The starting design is a 64-residue, three-helix minibinder modelled against a fimbrial protein from Deinococcus sp. It lies across a surface of strands and loops, making most of its contacts through helices 1 and 3. All structures and binding effects described here are computed predictions, not measurements.

Target sequence: MKGLNGRLILGTVAGLLLLGQTLAATNATNNVTVTIPSVSEIRLTQNSSNAAVANPAITFAPTAAQIISAAEAPINIDPTATPGFNRVSYLVNRNVNWSVAVKASGNPSFPAGLSLGDVLLLYSSNDGDGNPAGGSSLNMSTSDQTVDSGNEKTNSFQHTSLGYQLRLTGDEAEGSSSGVVIQFTLTTP

Starting binder: SSPAEEYERFMRRFRENERLFRAFLEKFPPGDLSPEAKEEYERLFGAGPSAKRQFKINMKRAAQ

In silico complex, binder last:
């Protein structure tokens, strides 16, 4: 009786252990799928924020003294009031050839003695610290002029710092410009 | 600092960098993309990603 009961009990436990081992799940898993959309975004910003500036504008209102000084020797002047933006900022989340260009896209008209080419854009791309890294200038034109390009996705918004100047010679007639709209374009394939 | 002070400091850096680039062009003519020109550009303006992209753009524009 003891040996038969011991054999039966051991055989039953061994059979149950084998079944338990073949049926036991010691972990459970699930899949997670994340899908990120394509993004191409461009905006005008100021150093402290990646938010688009609501009413980006540049105003040149030279004084009579500045015009008189320009008549003695040509000068470049800054905007009359501090601009509300100082960067073009762009985000591309694909490793593609991208470019950022600028042109005048309105129907520009100027007082005699001024032209679109007297509007100067100073530009430099940034290394993420908000400081210009190398600098160049261009005369504004109705044709696109490249200010930055690359072939890799950006890390968040990437920036080109902007400054505007107006060249004066003293030859300018009294009056106001119209239709001077400066357009930045991000191009991706 | 105030927004006007930030803009003025920013414009001073633009003007200084433009002055340095004009001096650089006296040594390396517009459109010179040689390793020597690139090395000197990076010495003046840094070796970061922005300076590397801007070297080609600025040298091409200077040649136009």
């Amino acid at each position: 009786m003891k040996g038969l009961n011991g054999r039966l009990i051991l055989g039953t436990v061994a059979g149950l252990l084998l079944l338990g081992q073949t049926l036991a799940a010691t972990n459970a898993t699930n899949n997670v799928t994340v899908t990120i959309p394509s993004v191409s975004e461009i905006r005008l910003t100021q150093n402290s924020s990646n938010a688009a500036v609501a009413n980006p504008a540049i105003t040149f209102a030279p004084t009579a003294a500045q015009i008189i000084s320009a008549a003695e020797a040509p000068i470049n002047i800054d905007p009359t009031a501090t601009p509300g933006f100082n960067r073009v900022s762009y985000l591309v989340n694909r490793n593609v050839n991208w470019s950022v260009a600028v042109k005048a896209s309105g129907n520009p008209s100027f007082p005699a003695g001024l032209s679109l080419g007297d509007v100067l854009l100073l530009y430099s791309s940034n290394d993420g610290d908000g400081n210009p890294a190398g600098g160049s200038s261009l005369n504004m034109s109705t044709s696109d002029q490249t200010v930055d390009s690359g072939n890799e996705k950006t890390n968040s918004f990437q920036h080109t710092s902007l400054g505007y100047q107006l060249r004066l010679t003293g030859d300018e007639a009294e009056g106001s410009s119209s239709g001077v709209v400066i357009q930045f374009t991000l191009t991706t394939p | 600092s105030s927004p006007a002070e930030e803009y003025e400091r920013f414009m001073r850096r633009f003007r200084e960098n433009e002055r340095l680039f004009r001096a650089f062009l006296e040594k390396f003519p517009p459109g010179d993309l040689s390793p020597e020109a690139k090395e000197e550009y990076e010495r003046l303006f840094g070796a970061g990603p922005s300076a590397k992209r801007q070297f080609k753009i600025n040298m091409k524009r200077a040649a136009q």

On binder helix 1, F10 and F14 cover a patch around target L122, P132 and L162. On helix 3, binder R53 pairs with target D148, while Q54, N58 and R61 meet the area around target Y123. Each mutant is made from, and compared with, the best design so far, called the parent sequence. Edits always refer to binder residues.

The first mutant combines F14Y, F21Y and A51V. F14 rests on target L122, Y123, S124, P132, S161 and L162, while F21 only grazes target G135 and A51 grazes target D127. The binder with these edits is predicted to be a far stronger hit than the parent sequence, and all three are carried forward. Y14 stays on target L122 and gains a hydrogen bond to S137, Y21 lies against target G134 and G135, and V51 makes no lasting contact. The tyrosines plausibly suit a surface that mixes nonpolar and polar groups, though no edit can be credited alone.

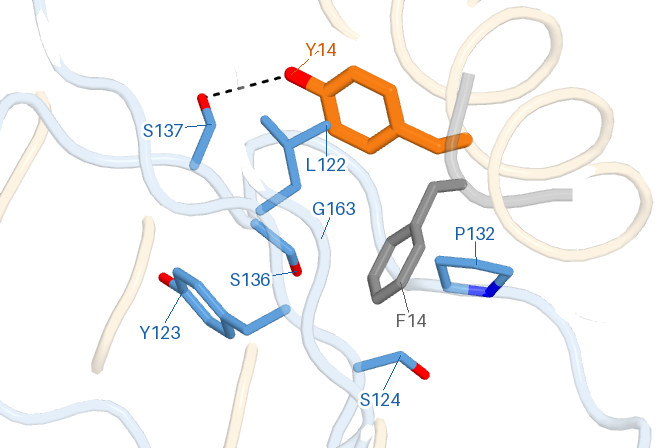
F14Y near target L122, P132 and S137, with the old side chain in gray, the new one in orange and target residues in blue. Dashes in these pictures mark polar contacts in a single prediction; a bond that most other predictions lack is treated as absent in the text.

The next mutant has F10W, Y14H and I57T. F10 sits among target L122, Y123, P132 and S161 to G163, Y14 bonds to target S137, and I57 leans on target T146 and D148. Should these edits be made, recognition of the target is expected to deteriorate sharply, so the parent stays. W10 keeps the old contacts and adds a bond to the backbone of target G130. H14 trades S137 for the target's S136 backbone, and T57 loses steady contact. Those losses may outweigh anything the larger ring offers.

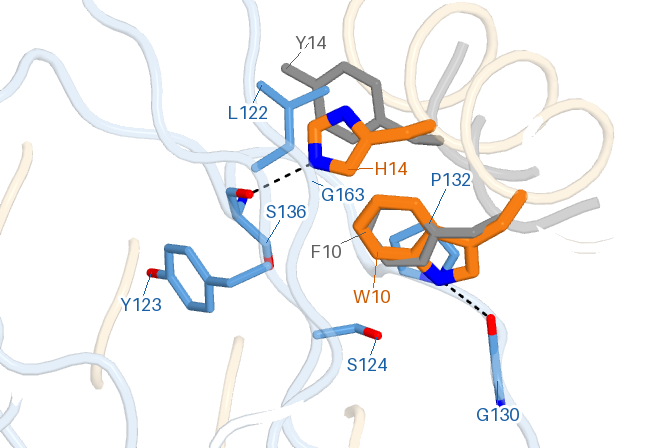
F10W and Y14H with target L122, G130, P132 and S136.

L20K changes a helix 1 residue that has no steady contact with the target. In predicted binding against the parent sequence, the advantage goes to the mutant, and K20 is kept. The lysine makes no steady contact either, although binder R61 gains a hydrogen bond to target Q145. A charged side chain may suit this position better than leucine, but its contacts do not explain the gain.

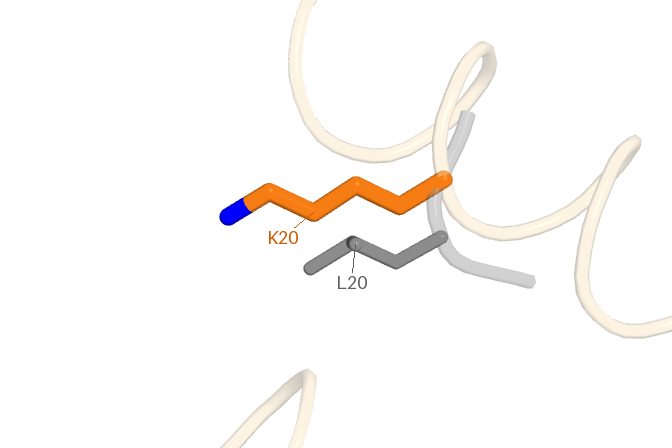
L20K, with no target residue close enough to be drawn.

Y21F is paired with S50N. Y21 lies on target G134 and G135, and S50, on helix 3, touches target N126. Carrying both edits, the binder is predicted to be weaker than the parent sequence, and neither is kept. F21 covers the same glycines, and N50 adds hydrogen bonds to target N126 and the S125 backbone. Elsewhere, binder R13 loses its bond to the backbone of target G130. Extra bonds at one site evidently need not improve the whole, and the cost cannot be assigned to either edit.

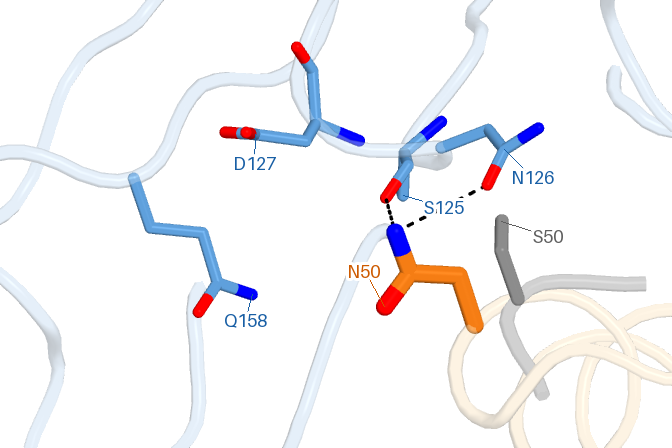
S50N beside target S125, N126 and D127.

Y21E and S50G alter the same two positions, which meet the target's glycine pair and N126. The binder with these edits is a far weaker predicted hit, and the parent remains. No reliable bound arrangement emerges, so there are no new contacts to read. Glutamate may be a poor substitute for a flat ring against glycines, and glycine may loosen helix 3.

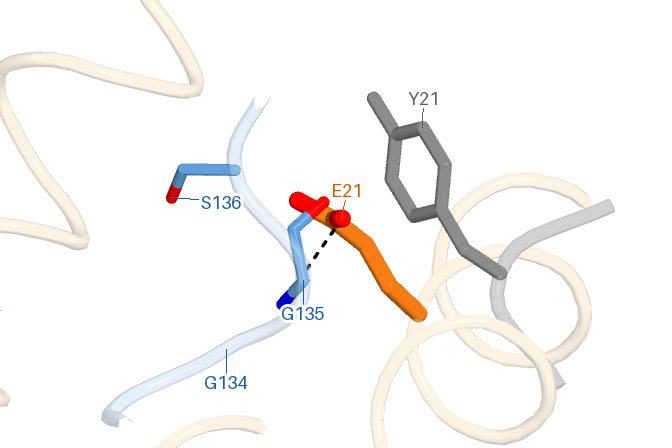
Y21E beside target G134, G135 and S136.

Another mutant joins R9K and Q54F. R9 only brushes target D129, whereas Q54 lies by target S125 and hydrogen-bonds to the V147 backbone. With these edits, modelled recognition deteriorates greatly, and both are dropped. The binder's placement becomes uncertain. Q54F is the likelier cause, since a bulky ring cannot supply the amide's hydrogen bond, but it is not tested alone.

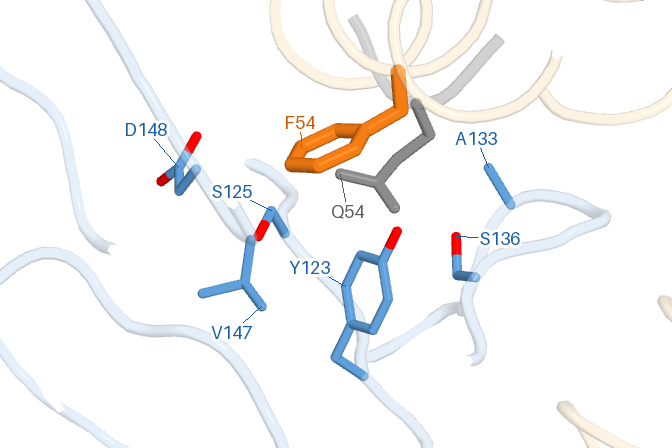
Q54F among target Y123, S125, V147 and D148.

A4S, I57M and R61E come together. A4 is at the edge of target T82, and I57 rests on target T146 and D148. R61 lies against target L138 and bonds to Y123, Q145 and the T146 backbone. Set against the parent sequence, the computed advantage lies heavily with the parent, which stays. The mutant has no dependable pose. Glutamate is shorter than arginine and cannot donate the same hydrogen bonds, which may account for much of the loss.

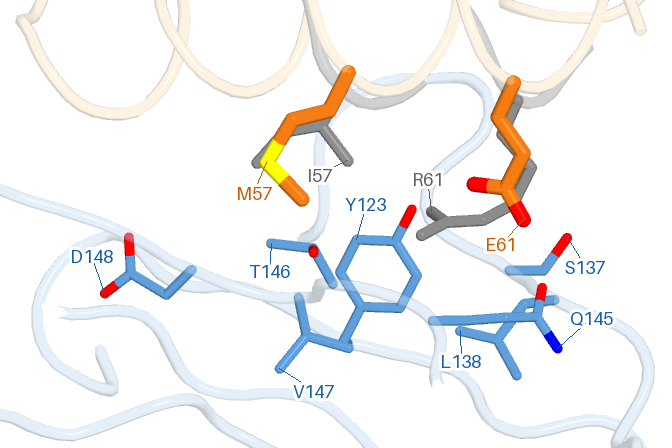
R61E and I57M, placed on the parent's pose, near target Y123, Q145, T146 and D148.

E6A and Y7R sit early in helix 1. E6 hardly reaches target N47 and N86, while Y7 contacts target T82, P83 and G163 and bonds to the Y164 backbone. Carrying this pair, the binder is predicted to be stronger than the parent sequence, and both edits go forward. A6 remains peripheral. R7 keeps the backbone bond, lies along target D78 and P79, and forms a salt bridge with D78. That charge pairing is a plausible source of the gain, although removing the glutamate could also help.

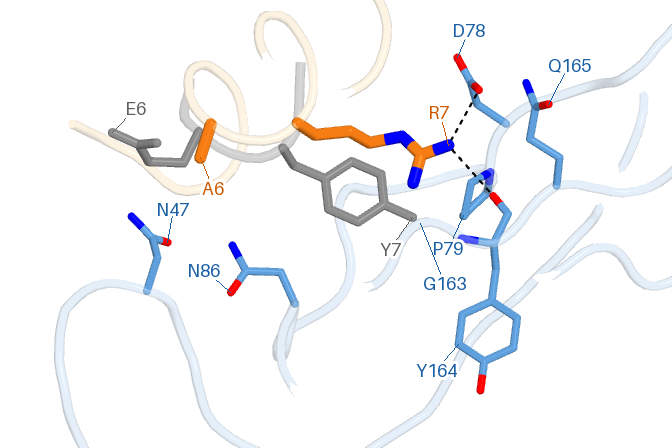
Y7R and E6A with target N47, D78, P79 and Y164.

F10Y and N17Q each enlarge a side chain a little. F10 is enclosed by target L122, Y123, G130, P132, S161 and G163, and N17 bonds to target N131 and the P132 backbone. The binder with these edits is predicted to be a much weaker hit, so the parent is retained. It finds no well-defined position on the target. The added hydroxyl may lack room or a partner, or the longer amide may overshoot its bonds.

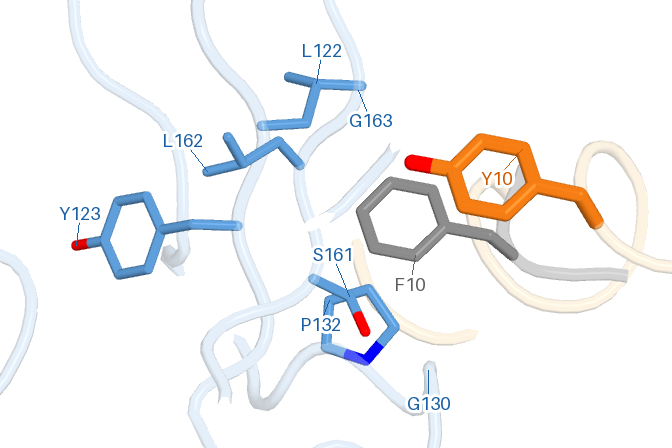
F10Y, placed on the parent's pose, among target L122, Y123, P132 and G163.

R61H acts alone on the arginine that bonds to target Y123, Q145 and the T146 backbone. Should it be made, recognition is expected to fall off steeply, and R61 stays. H61 still touches target L138 and Q145 and keeps the backbone bond, but the bonds to Y123 and Q145 disappear. The site appears to need arginine's reach and multiple hydrogen-bond donors.

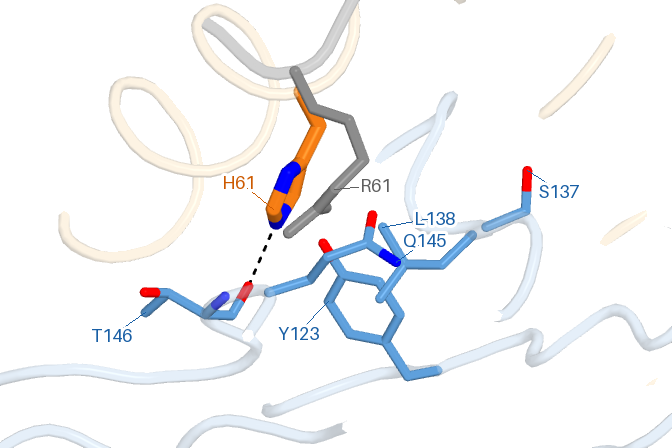
R61H near target Y123, L138, Q145 and T146.

R7K, Y21L and Y41F touch separate sites. R7 pairs with target D78, Y21 covers the target's glycine pair, and Y41, on helix 2, rests on target A133 and G134 and bonds to the G134 backbone. In predicted binding, the parent sequence has a large advantage and is kept. The mutant cannot be placed with confidence. Lysine retains the charge but offers fewer hydrogen bonds, leucine lacks a flat face, and phenylalanine lacks the hydroxyl, so any of them could contribute.

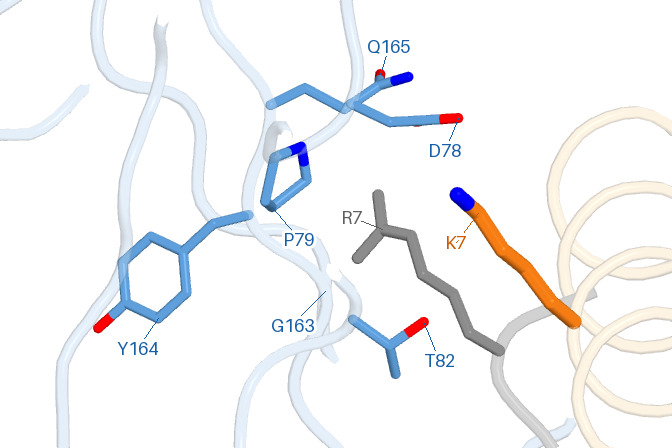
R7K, placed on the parent's pose, near target D78, P79 and Y164.

R53Y replaces the helix 3 arginine that forms a salt bridge with target D148 and bonds to the S149 backbone. Carrying it, the binder is predicted to be far weaker, and the edit is discarded. Y53 merely skims target T146 and S149, and binder Q54 and I57 also lose contacts. As this is the only edit, the result suggests that the charge pair helps hold helix 3 against the target.

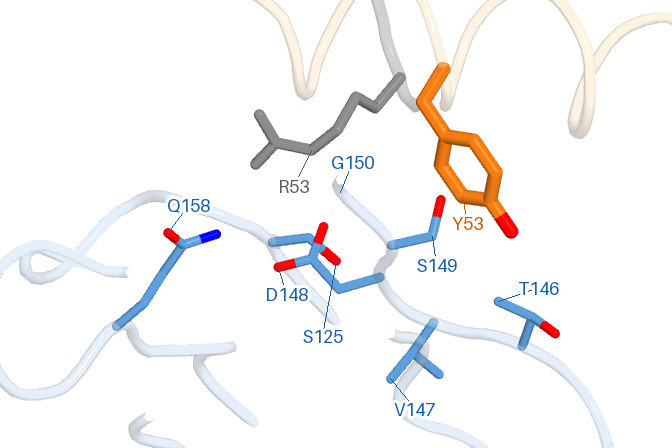
R53Y near target T146, D148 and S149.

F10I, Y41F and R61M are combined. F10 fills the patch by target L122 and P132, Y41 bonds to the backbone of target G134, and R61 bonds around target Y123 and Q145. The binder with these edits is a far weaker hit in the model, leaving the parent in place. No trustworthy pose is found. Losing an aromatic ring and two sets of hydrogen-bonding groups at once probably removes too much support.

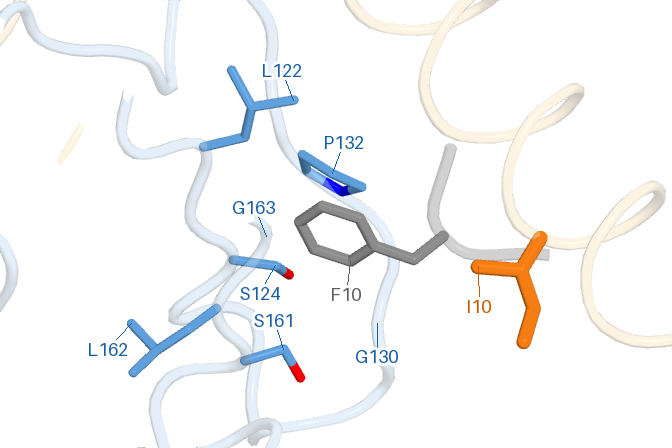
F10I, placed on the parent's pose, among target L122, P132, S161 and L162.

E18D and S50D both introduce aspartate. E18 bonds to the backbone of target G135, and S50 touches target N126. With these edits, recognition is expected to continue about unaltered, and the parent stays. D18 loses steady contact, while D50 touches target S125 and N126. Either both positions tolerate the change or small effects cancel.

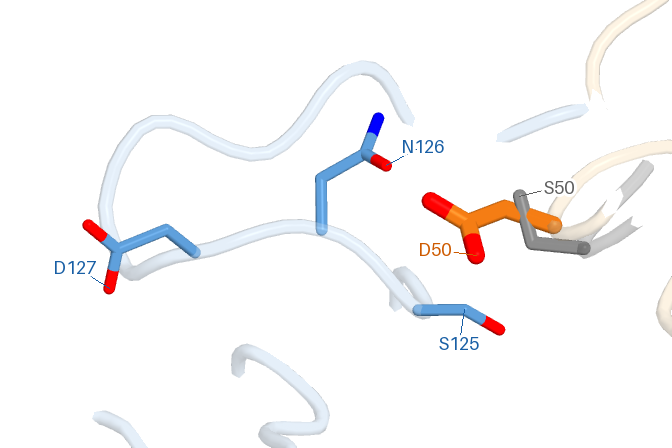
S50D beside target S125, N126 and D127.

P3L changes a proline at the start of helix 1 that rests on target Q46. Against the parent sequence, predicted binding is roughly a tie, and P3 is retained. L3 also reaches target G84 and N86, but binder S1 loses its backbone bond to target N47. More contact at this edge seems to bring no net benefit.

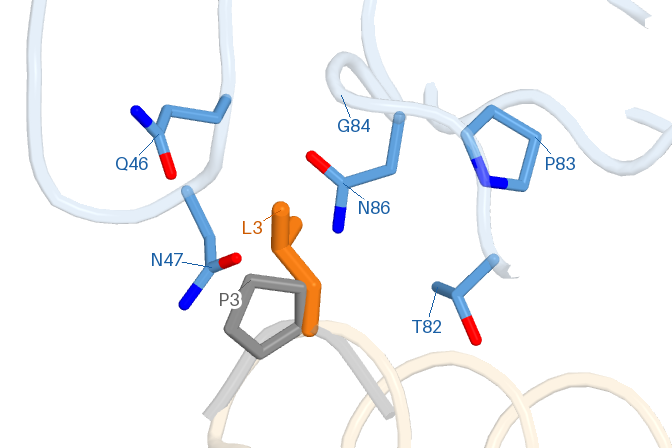
P3L near target Q46, N47, G84 and N86.

The best design overall carries E6A, Y7R, F14Y, L20K, F21Y and A51V. It has a confidently modelled interface and is predicted to bind far better than the starting design.

Final binder: SSPAEARERFMRRYRENERKYRAFLEKFPPGDLSPEAKEEYERLFGAGPSVKRQFKINMKRAAQ

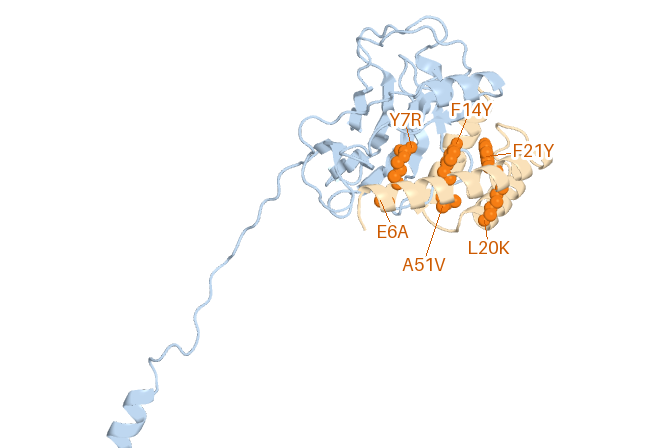
The final complex, with the target in pale blue, the binder in pale orange and side chains that differ from the start as orange spheres.

The predictions favor a binder that combines aromatic packing with long, positively charged side chains. The clearest evidence, from single edits, is for arginine at binder position 53, facing target D148, and at 61, reaching target Y123, Q145 and T146. Combined edits also support arginine at 7 for target D78, phenylalanine at 10 on the L122 and P132 patch, tyrosine at 14 for target S137, and tyrosines at 21 and 41 against the target's G134 loop. Binder N17, Q54 and I57 appear worth preserving, though none is tested alone.

Lysine is favored over leucine at binder position 20, away from the interface, and positions 3, 18 and 50 show some tolerance. The predictions argue against shortening or neutralizing the interface arginines, swapping out the central aromatics, or assuming that an added contact makes a better binder.